# Fitting an antibody to the helices of a DUF2508 protein

The surface this antibody covers is mostly helical. Aromatic and aliphatic side chains lie among acidic ones, and a short loop offers backbone groups for hydrogen bonding. It belongs to a DUF2508 domain-containing protein from Paenibacillus.

Target sequence: MGWWDLWRRGSGEEQVKGEDVSWVTFLEVRKAHSEWERAYLMFDEALGQDQIDYAIYILEAAERKYQIHLKYAKSLGLNRSQM

Starting antibody Fv: VH: QVQLVQSGAEVKKPGASVKVSCKASGYNFTSYYMSWVRQAPGQGLEWMGVILRGGDTKYAQKLQGRVTMTTDTSTSTAYMELRSLRSDDTAVYYCARLKYFFPDVWGQGTTVTVSS VL: DIQMTQSPSSLSASVGDRVTITCRASEDIGLRLSWYQQKPGKAPKLLIYAAELLQTGVPSRFSGSGSGTDFTLTISSLQPEDFATYYCQQYYNYSTFGQGTKLEIK

The two are predicted to dock like this:
């Protein structure tokens, strides 16, 4: 919290408040979605049980991350179709 | 190309057993799990169970005690045995390869008819 | 067990129509839902996985949406080859299929 809060206050990022937060949130949702989709594709590339086990853990983490970003975007009134 | 080829149709009497085979090709058999799904005439799809990593199985509660699922990695073949057959076991039985935990490739199906 | 309820059980539509089929889970399954198409005498074919991801080789007129308990399969412009039965499947806790939706030509 400390350094991030200080950087924000000092940078003048307060202008166009809702739109700036909305844009950053859209980018984070898109990034998490891409990572999540790629995690499913890891199964197509897996060569054995160890790589399948790894893909399972990666997928579960990526899906959770994507759900977290979607929940935050929803709390701001954003729509997945706008991305 | 990924392919699952199942054994041929079976006609059985009530009380008998059936063992359906599913031979996999075109992929690393040990990299994917296998599930079995059946479909009674005119009805929907019914999940029967799965073979998990290490050979562990999970069966649908309705079938617990009557079904056994196995694999033979040397022949890349999965098997499903259903015992104590009843007329309501008449169905098409499918094997299905799982990507993560959902079917992405299906066998052609094996019709099992149970009639007295 | 997680119960999956599809709506409608059947519908009639014409080539070119936009069709929507819904699937409701009895508990929160996140995004872990797949959609299948089945034609008479054939094995099911995967269309959509993870609620919204299109399987390779499936036409872009098919799309999926939803999360949690309510999910939708949409066909934007029906083609003659789309008349089939459609099933949803949850893969959050083992597996359960919906009862199916039969899509017939009008």
């Amino acid at each position: 919290m400390g350094w991030w809060d200080l950087w924000r206050r000092g940078s003048g990022e307060e202008q166009v408040k809702g739109e700036d937060v909305s844009w950053v949130t859209f980018l984070e949702v898109r990034k998490a979605h891409s990572e999540w989709e790629r995690a499913y594709l890891m199964f197509d590339e897996a060569l054995g049980q160890d790589q399948i086990d790894y893909a399972i853990y990666i997928l579960e983490a990526a899906e959770r991350k994507y759900q977290i970003h979607l929940k935050y975007a929803k709390s701001l009134g954003l729509n997945r179709s706008q991305m | 190309q990924v392919q699952l080829v199942q054994s041929g149709a079976e006609v059985k009497k009530p009380g008998a057993s059936v063992k359906v085979s599913c031979k996999a090709s075109g992929y690393n058999f040990t990299s994917y799990y296998m599930s079995w799904v059946r479909q009674a005439p005119g009805q929907g799809l019914e999940w029967m169970g799965v073979i998990l990593r290490g050979g562990d199985t999970k069966y649908a509660q309705k079938l617990q005690g009557r079904v056994t699922m196995t694999t033979d990695t040397s022949t890349s073949t999965a098997y499903m045995e259903l015992r104590s057959l009843r007329s309501d076991d008449t169905a098409v039985y499918y094997c299905a390869r799982l990507k993560y935990f959902f079917p992405d490739v299906w066998g052609q199906g094996t019709t099992v008819t149970v009639s007295s | 067990d997680i119960q999956m309820t599809q709506s409608p059980s059947s519908l009639s539509a014409s080539v070119g129509d936009r069709v929507t089929i819904t699937c409701r889970a009895s508990e929160d399954i996140g995004l872990r839902l797949s959609w299948y198409q089945q034609k008479p005498g054939k094995a099911p074919k995967l269309l959509i996985y993870a609620a919204e991801l299109l399987q390779t080789g499936v036409p872009s007129r098919f799309s999926g949406s939803g999360s949690g308990t309510d999910f939708t399969l949409t066909i934007s412009s029906l083609q003659p080859e789309d008349f089939a039965t459609y099933y949803c499947q949850q893969y959050y806790n083992y597996s359960t299929f919906g009862q199916g939706t039969k899509l017939e030509i009008k």

The prefixes H: and L: mark the binder's heavy and light chains, and residues without a prefix are the target's. Numbering runs sequentially along each chain. None of these binders has been made or assayed, so every structure and outcome is a prediction. Each trial modifies the current lead, which is initially the starting design.

## The acidic residues and the hydrophobic middle

Problem: What happens with tyrosine in place of H:Arg53 and leucine in place of L:Tyr91?

Solution: Predicted binding is far weaker. In the current lead, H:Arg53 forms a salt bridge with Asp53 and L:Tyr91 hydrogen-bonds to Tyr40. The replacements lack the charge and the hydroxyl, respectively. The variant has no reliable pose, so here, as wherever a pose is uncertain, the explanation is inferred from the old contacts.

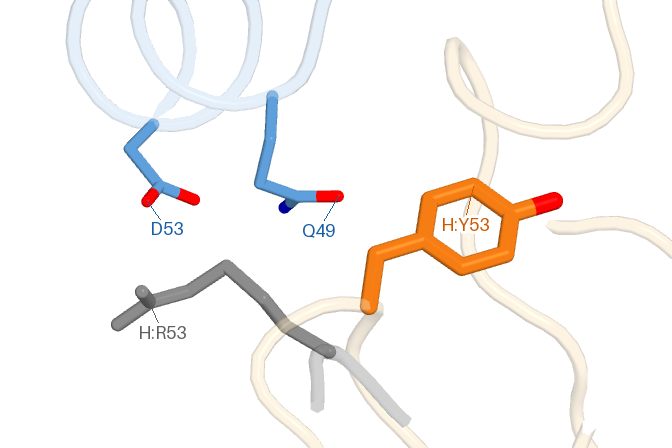
Tyrosine in place of H:Arg53 near Gln49 and Asp53, with the old side chain gray, the new one orange and target residues blue. In every panel, a dashed line is a polar contact in that particular model; a bond that most other predictions lack is treated as absent in the text.

Problem: How about leucine in place of H:Tyr100 and tryptophan in place of H:Phe102?

Solution: The pair scores far below the current lead, with no dependable pose. H:Tyr100 rests against Phe43, Ile56 and Leu59 and hydrogen-bonds to Glu60. Leucine cannot make that bond, and tryptophan may be too large where H:Phe102 meets Tyr40.

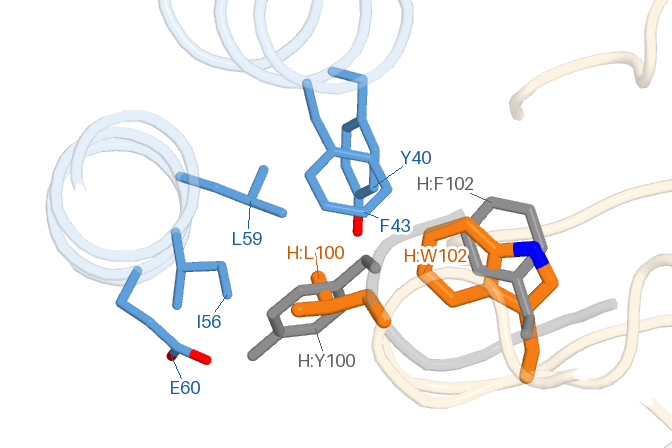
Leucine in place of H:Tyr100 and tryptophan in place of H:Phe102, near Tyr40, Phe43 and Glu60.

Problem: What follows from asparagine in place of L:Arg32, aspartate in place of L:Glu52 and arginine in place of L:Leu53?

Solution: The variant underperforms badly in silico, and its placement is uncertain. Asparagine gives up the salt bridge to Glu63, while the shorter aspartate may not reach His33, Tyr66 and Arg80. Arginine also puts a charge where leucine lies against Trp36 and Glu37.

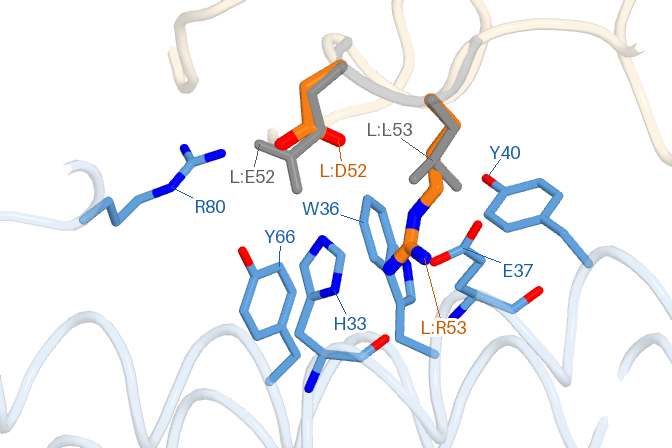
Arginine in place of L:Leu53 and aspartate in place of L:Glu52, overlaid on the earlier pose near Trp36 and Arg80.

Problem: What about phenylalanine in place of H:Tyr100, isoleucine in place of L:Leu31 and leucine in place of L:Arg32?

Solution: This is a much poorer predicted binder, without a settled pose. Losing the polar partners of Glu60 and Glu63 is a plausible cause. Isoleucine may also fit differently against Trp36, Tyr66 and Gln67.

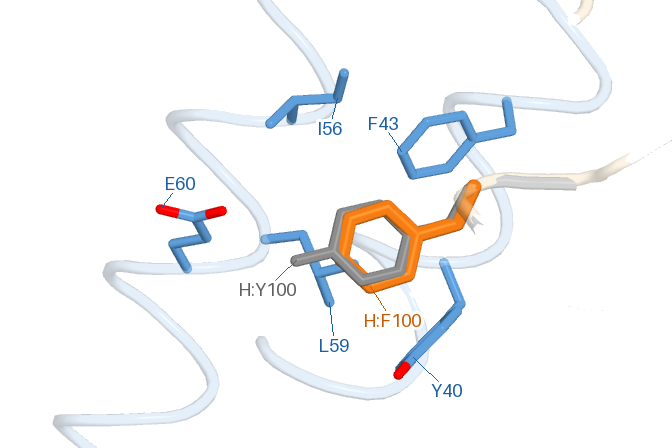
Phenylalanine in place of H:Tyr100, overlaid on the earlier pose near Phe43 and Glu60.

## The target's loop and the Trp36 patch

Problem: How does the design fare with glycine in place of H:Ser31, lysine in place of L:Gly30 and proline in place of L:Leu31?

Solution: It scores far below the current lead and cannot be placed reliably. Glycine lacks the hydroxyl that serine offers the Gly48 backbone. Lysine and proline could reshape the light-chain loop beside Trp36 and Gln67.

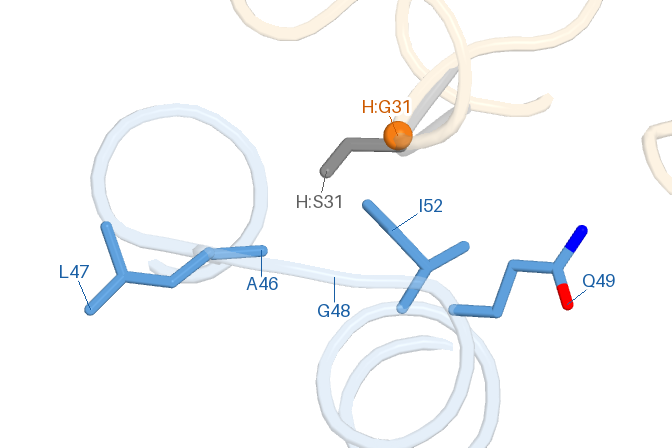
Glycine in place of H:Ser31, overlaid on the earlier pose near Leu47 and Gly48.

Problem: What comes of glutamine in place of H:Thr30 and valine in place of L:Leu53?

Solution: Predicted binding is weaker. Glutamine, like threonine, only grazes Gln49. Valine keeps the Trp36 contact but no longer reaches Glu37, which suggests that length matters there.

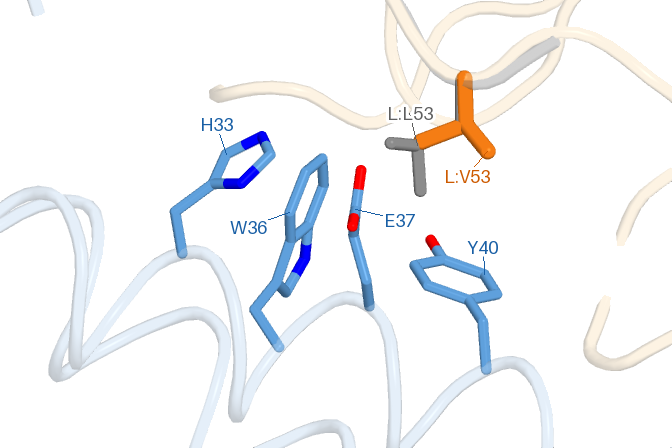
Valine in place of L:Leu53, near Trp36 and Glu37.

Problem: What about lysine in place of H:Arg53, threonine in place of H:Lys99 and methionine in place of L:Leu53?

Solution: Together they are predicted to be harmful, and the pose is unclear. H:Lys99 lies along Tyr40 and Phe43 and pairs with Asp44. Short, neutral threonine is a reasonable suspect, since the other changes are more conservative.

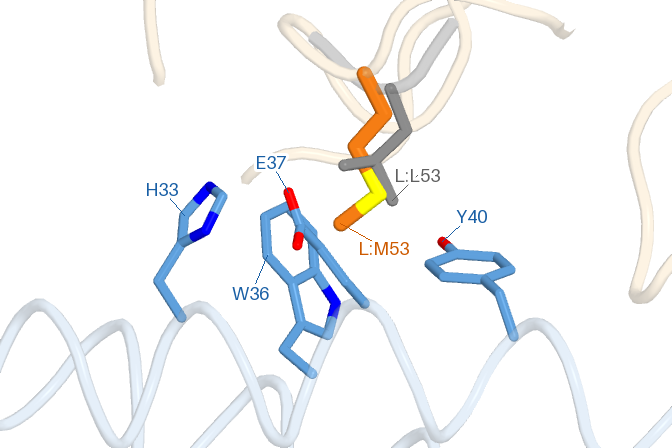
Methionine in place of L:Leu53, near Trp36 and Glu37.

Problem: What happens with histidine in place of H:Arg53 and asparagine in place of L:Glu52?

Solution: The design underperforms by a wide margin in silico, with no trustworthy pose. Histidine is mostly neutral and asparagine is uncharged, so the salt bridges to Asp53 and Arg80 probably both disappear.

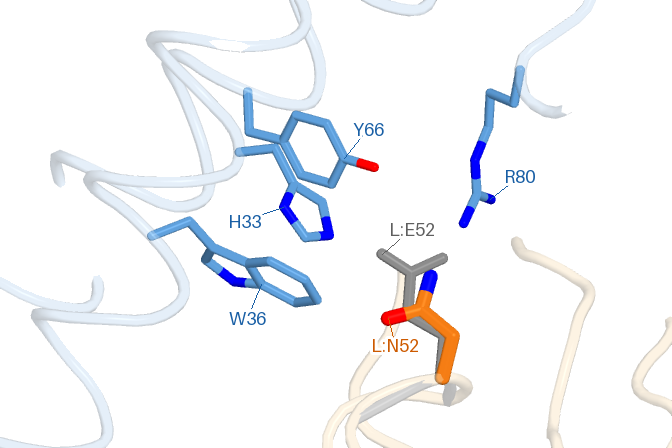
Asparagine in place of L:Glu52, overlaid on the earlier pose near His33 and Arg80.

## Around the target's aromatic rings

Problem: Does the interface suit isoleucine in place of H:Tyr100 and tryptophan in place of L:Ala50?

Solution: Predicted binding is much weaker, and the new contacts are unresolved. The small L:Ala50 sits against Trp36 and Tyr40, where tryptophan may not fit. Isoleucine also forfeits the hydrogen bond to Glu60.

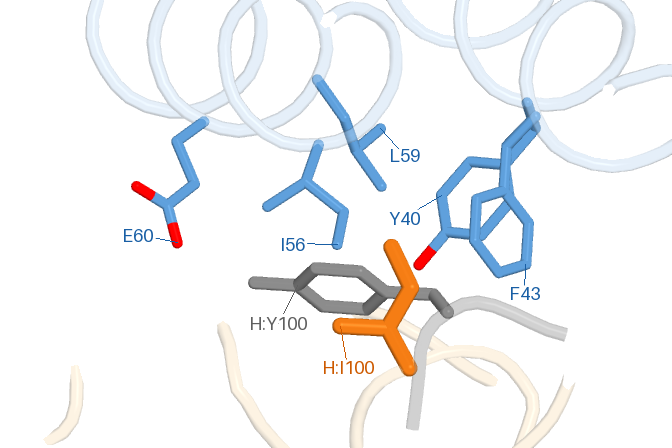
Isoleucine in place of H:Tyr100, near Phe43, Ile56 and Glu60.

Problem: How about tyrosine in place of L:Leu31 and isoleucine in place of L:Glu52?

Solution: The result is a far poorer predicted binder of uncertain orientation. Isoleucine cannot reproduce glutamate's polar bonds to His33, Tyr66 and Arg80, and tyrosine may crowd Trp36.

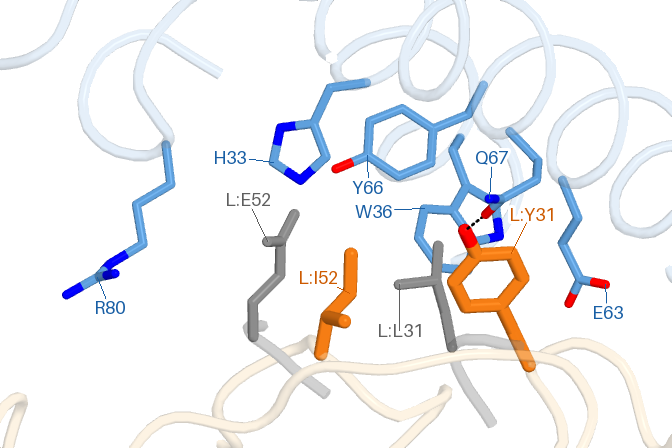
Tyrosine in place of L:Leu31 and isoleucine in place of L:Glu52, near Trp36, Tyr66 and Arg80.

Problem: What do lysine in place of H:Ser31 and tryptophan in place of L:Tyr49 do?

Solution: They are predicted to be very harmful, leaving no clear pose. Both add bulk at existing contacts, serine's with Gly48 and the framework tyrosine's with Tyr40, so crowding may be responsible.

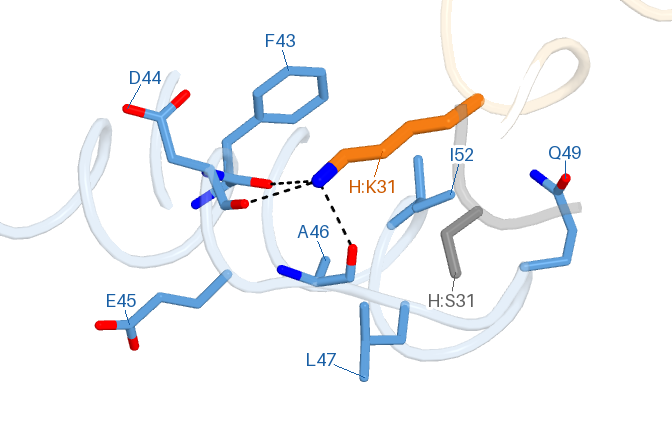
Lysine in place of H:Ser31, near Ala46, Leu47 and Gln49.

Problem: What follows from valine in place of H:Phe102 and methionine in place of L:Leu31?

Solution: The variant scores far below the current lead and lacks a reliable pose. Valine probably covers less of Tyr40 than the ring does, while flexible methionine may sit less snugly among Trp36, Tyr66 and Gln67.

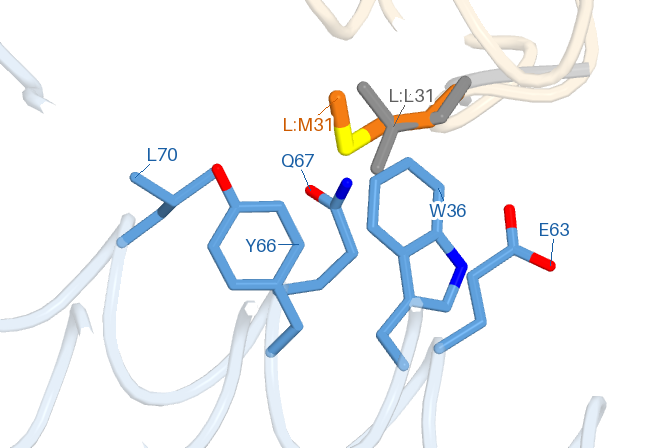
Methionine in place of L:Leu31, near Trp36, Tyr66 and Gln67.

Problem: What about phenylalanine in place of H:Tyr33 and tyrosine in place of L:Leu53?

Solution: In silico, the pair greatly underperforms, with its position on the target in doubt. H:Tyr33 only brushes Asp53, so its contacts explain little. A rigid ring may fit poorly in leucine's spot beside Trp36 and Glu37.

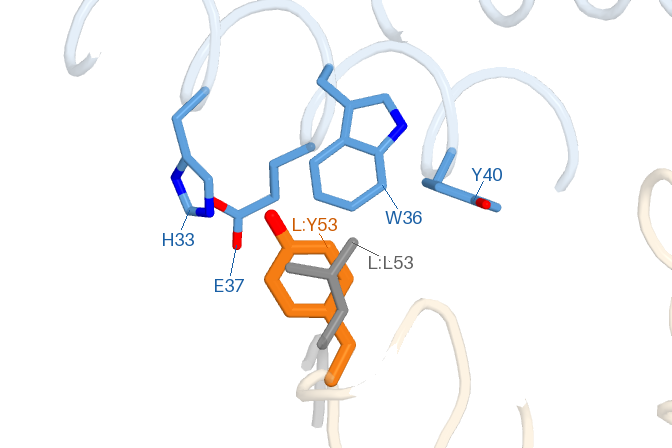
Tyrosine in place of L:Leu53, near Trp36 and Glu37.

Problem: How does the target take arginine in place of H:Tyr33, aspartate in place of H:Tyr100 and glutamate in place of L:Tyr91?

Solution: Predicted binding is far weaker, and no convincing pose emerges. Arginine could in principle pair with Asp53, but aspartate brings a negative charge to a hydrophobic patch beside Glu60. Glutamate may also lose the hydrogen bond to Tyr40.

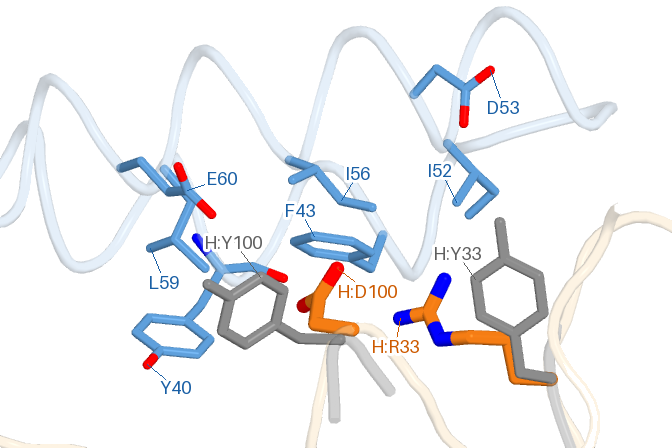
Aspartate in place of H:Tyr100 and arginine in place of H:Tyr33, overlaid on the earlier pose near Asp53, Ile56 and Glu60.

Problem: What happens with alanine in place of H:Ser31, leucine in place of L:Gly30 and glutamine in place of L:Leu31?

Solution: The variant outperforms the current lead in silico, and all three changes carry forward. Leucine lies against Glu63 and Gln67, where glycine offers almost nothing. Glutamine keeps the Trp36 contact and trades packing against Tyr66 and Gln67 for a hydrogen bond to Tyr66, which L:Glu52 loses. Alanine still touches Gly48, without serine's hydrogen bond.

Elsewhere, H:Tyr32 gains packing against Ile52 and H:Tyr100 against Glu60, and H:Asp104 is no longer close to the like-charged Asp44. Added packing may explain the gain, but no single change can be credited.

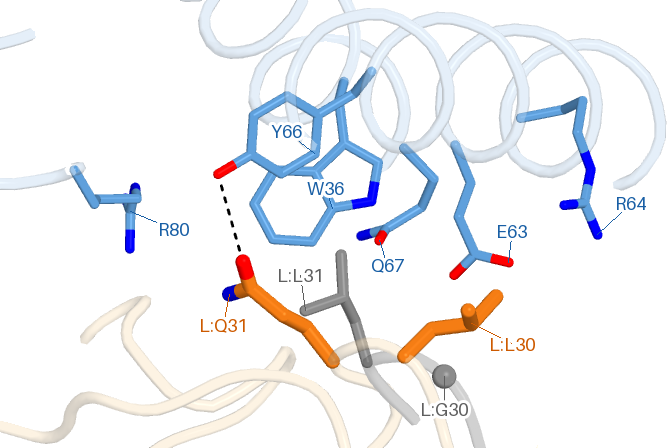
Glutamine in place of L:Leu31 and leucine in place of L:Gly30, near Trp36, Glu63, Tyr66 and Gln67.

Problem: What comes of arginine in place of both L:Gln31 and L:Glu52?

Solution: This scores far below the current lead, with an uncertain pose. Reversing the charge of L:Glu52 likely turns attraction to Arg80 into repulsion, and the other arginine may disturb glutamine's contacts with Trp36 and Tyr66.

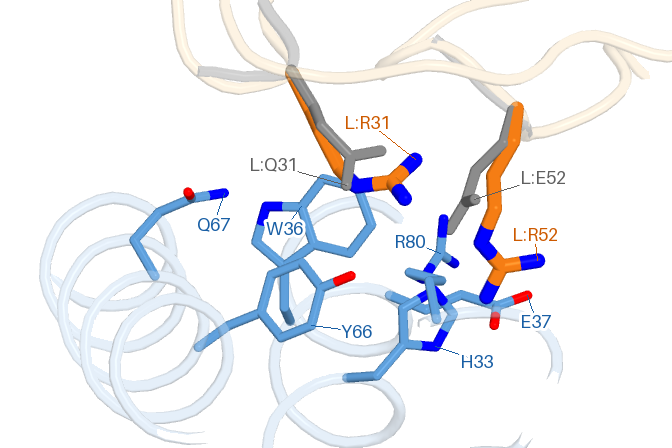
Arginine in place of L:Gln31 and L:Glu52, overlaid on the earlier pose near Trp36, Tyr66 and Arg80.

## Beside Ile52 and Asp53

Problem: How about glycine in place of H:Tyr32 and lysine in place of H:Arg53?

Solution: Predicted binding is stronger, and this becomes the current lead. Glycine gives up tyrosine's hydrogen bond to the Phe43 backbone and most of its contact with Ile52. Lysine retains the Gln49 contact and the Asp53 salt bridge, and now also packs against Asp53.

Nearby, H:Thr30 gains a backbone-to-backbone hydrogen bond with Gln49, H:Ala31 meets Leu47, and H:Tyr33 meets Ile52. Removing the ring may let the binder's loop settle closer, though the two changes are not separated.

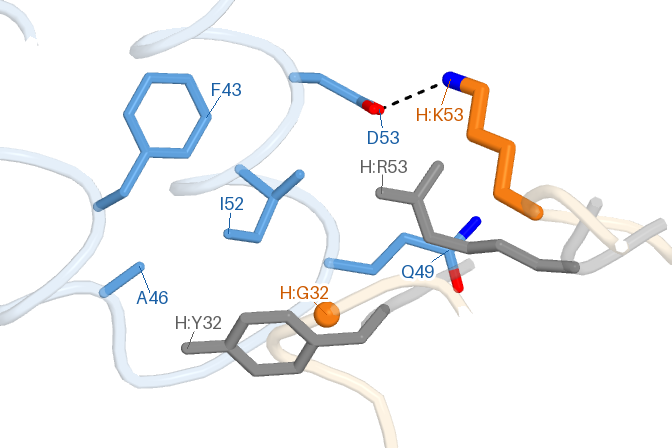
Lysine in place of H:Arg53 and glycine in place of H:Tyr32, near Gln49, Ile52 and Asp53.

Problem: What do tyrosine in place of H:Gly32 and phenylalanine in place of H:Tyr33 do?

Solution: They make a poorer predicted binder, so the current lead stays. Tyrosine recovers its contacts with Phe43 and Ile52, but the H:Thr30 bond to Gln49 and the H:Ala31 contact with Leu47 vanish. Phenylalanine keeps Ile56 and loses Ile52. This fits the idea that glycine lets the loop settle, although phenylalanine may share the blame.

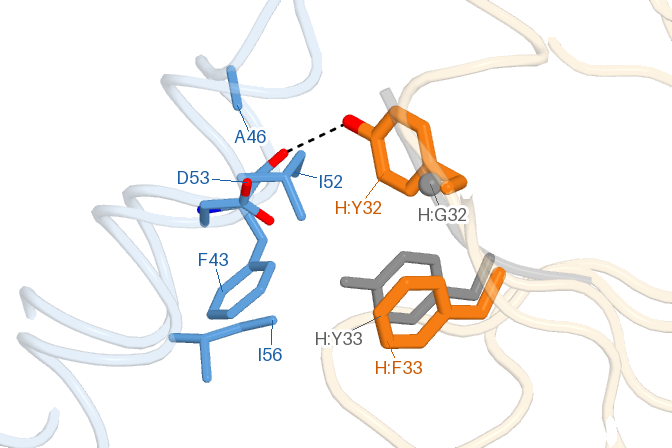
Phenylalanine in place of H:Tyr33 and tyrosine in place of H:Gly32, near Phe43, Ile52 and Ile56.

## The whole interface

The best design carries H:Ala31, H:Gly32, H:Lys53, L:Leu30 and L:Gln31. It is a far better predicted binder than the start, with a moderately confident interface. In its model, the L:Gln31 hydrogen bond to Tyr66 is absent and H:Asp104 is again near Asp44, so neither earlier shift lasts.

Final sequence: VH: QVQLVQSGAEVKKPGASVKVSCKASGYNFTAGYMSWVRQAPGQGLEWMGVILKGGDTKYAQKLQGRVTMTTDTSTSTAYMELRSLRSDDTAVYYCARLKYFFPDVWGQGTTVTVSS VL: DIQMTQSPSSLSASVGDRVTITCRASEDILQRLSWYQQKPGKAPKLLIYAAELLQTGVPSRFSGSGSGTDFTLTISSLQPEDFATYYCQQYYNYSTFGQGTKLEIK

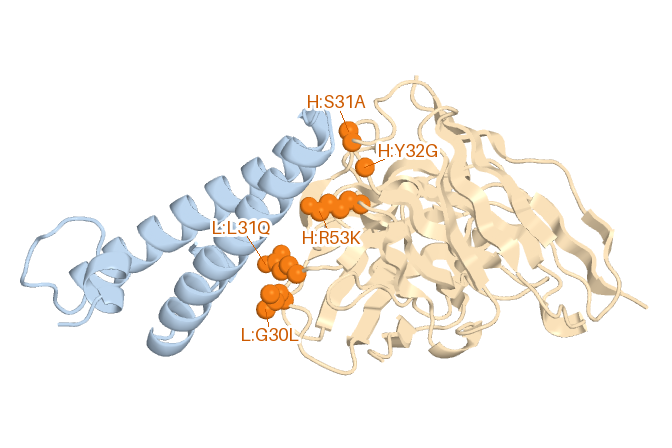
The final complex, with the target pale blue, the binder pale orange and side chains that differ from the start as orange spheres.

In the middle, the predictions favor aromatic side chains: H:Tyr100 spanning Phe43, Ile56, Leu59 and Glu60, with H:Phe102, L:Tyr49 and L:Tyr91 around Tyr40, alongside a small L:Ala50. They also favor complementary charges, with H:Lys53 at Asp53, H:Lys99 at Asp44, L:Arg32 at Glu63 and L:Glu52 at Arg80.

At the edges, they favor small residues, H:Ala31 and H:Gly32, by the target's loop, with H:Tyr33 against Ile52 and Ile56. On the light chain, L:Leu30 covers Glu63 and Gln67, L:Gln31 meets Trp36, and L:Leu53 reaches Glu37. Because every trial combines changes, these preferences are inferences. They argue against replacing the central rings, neutralizing or reversing paired charges, and adding bulk beside Gly48, Trp36 or Tyr40.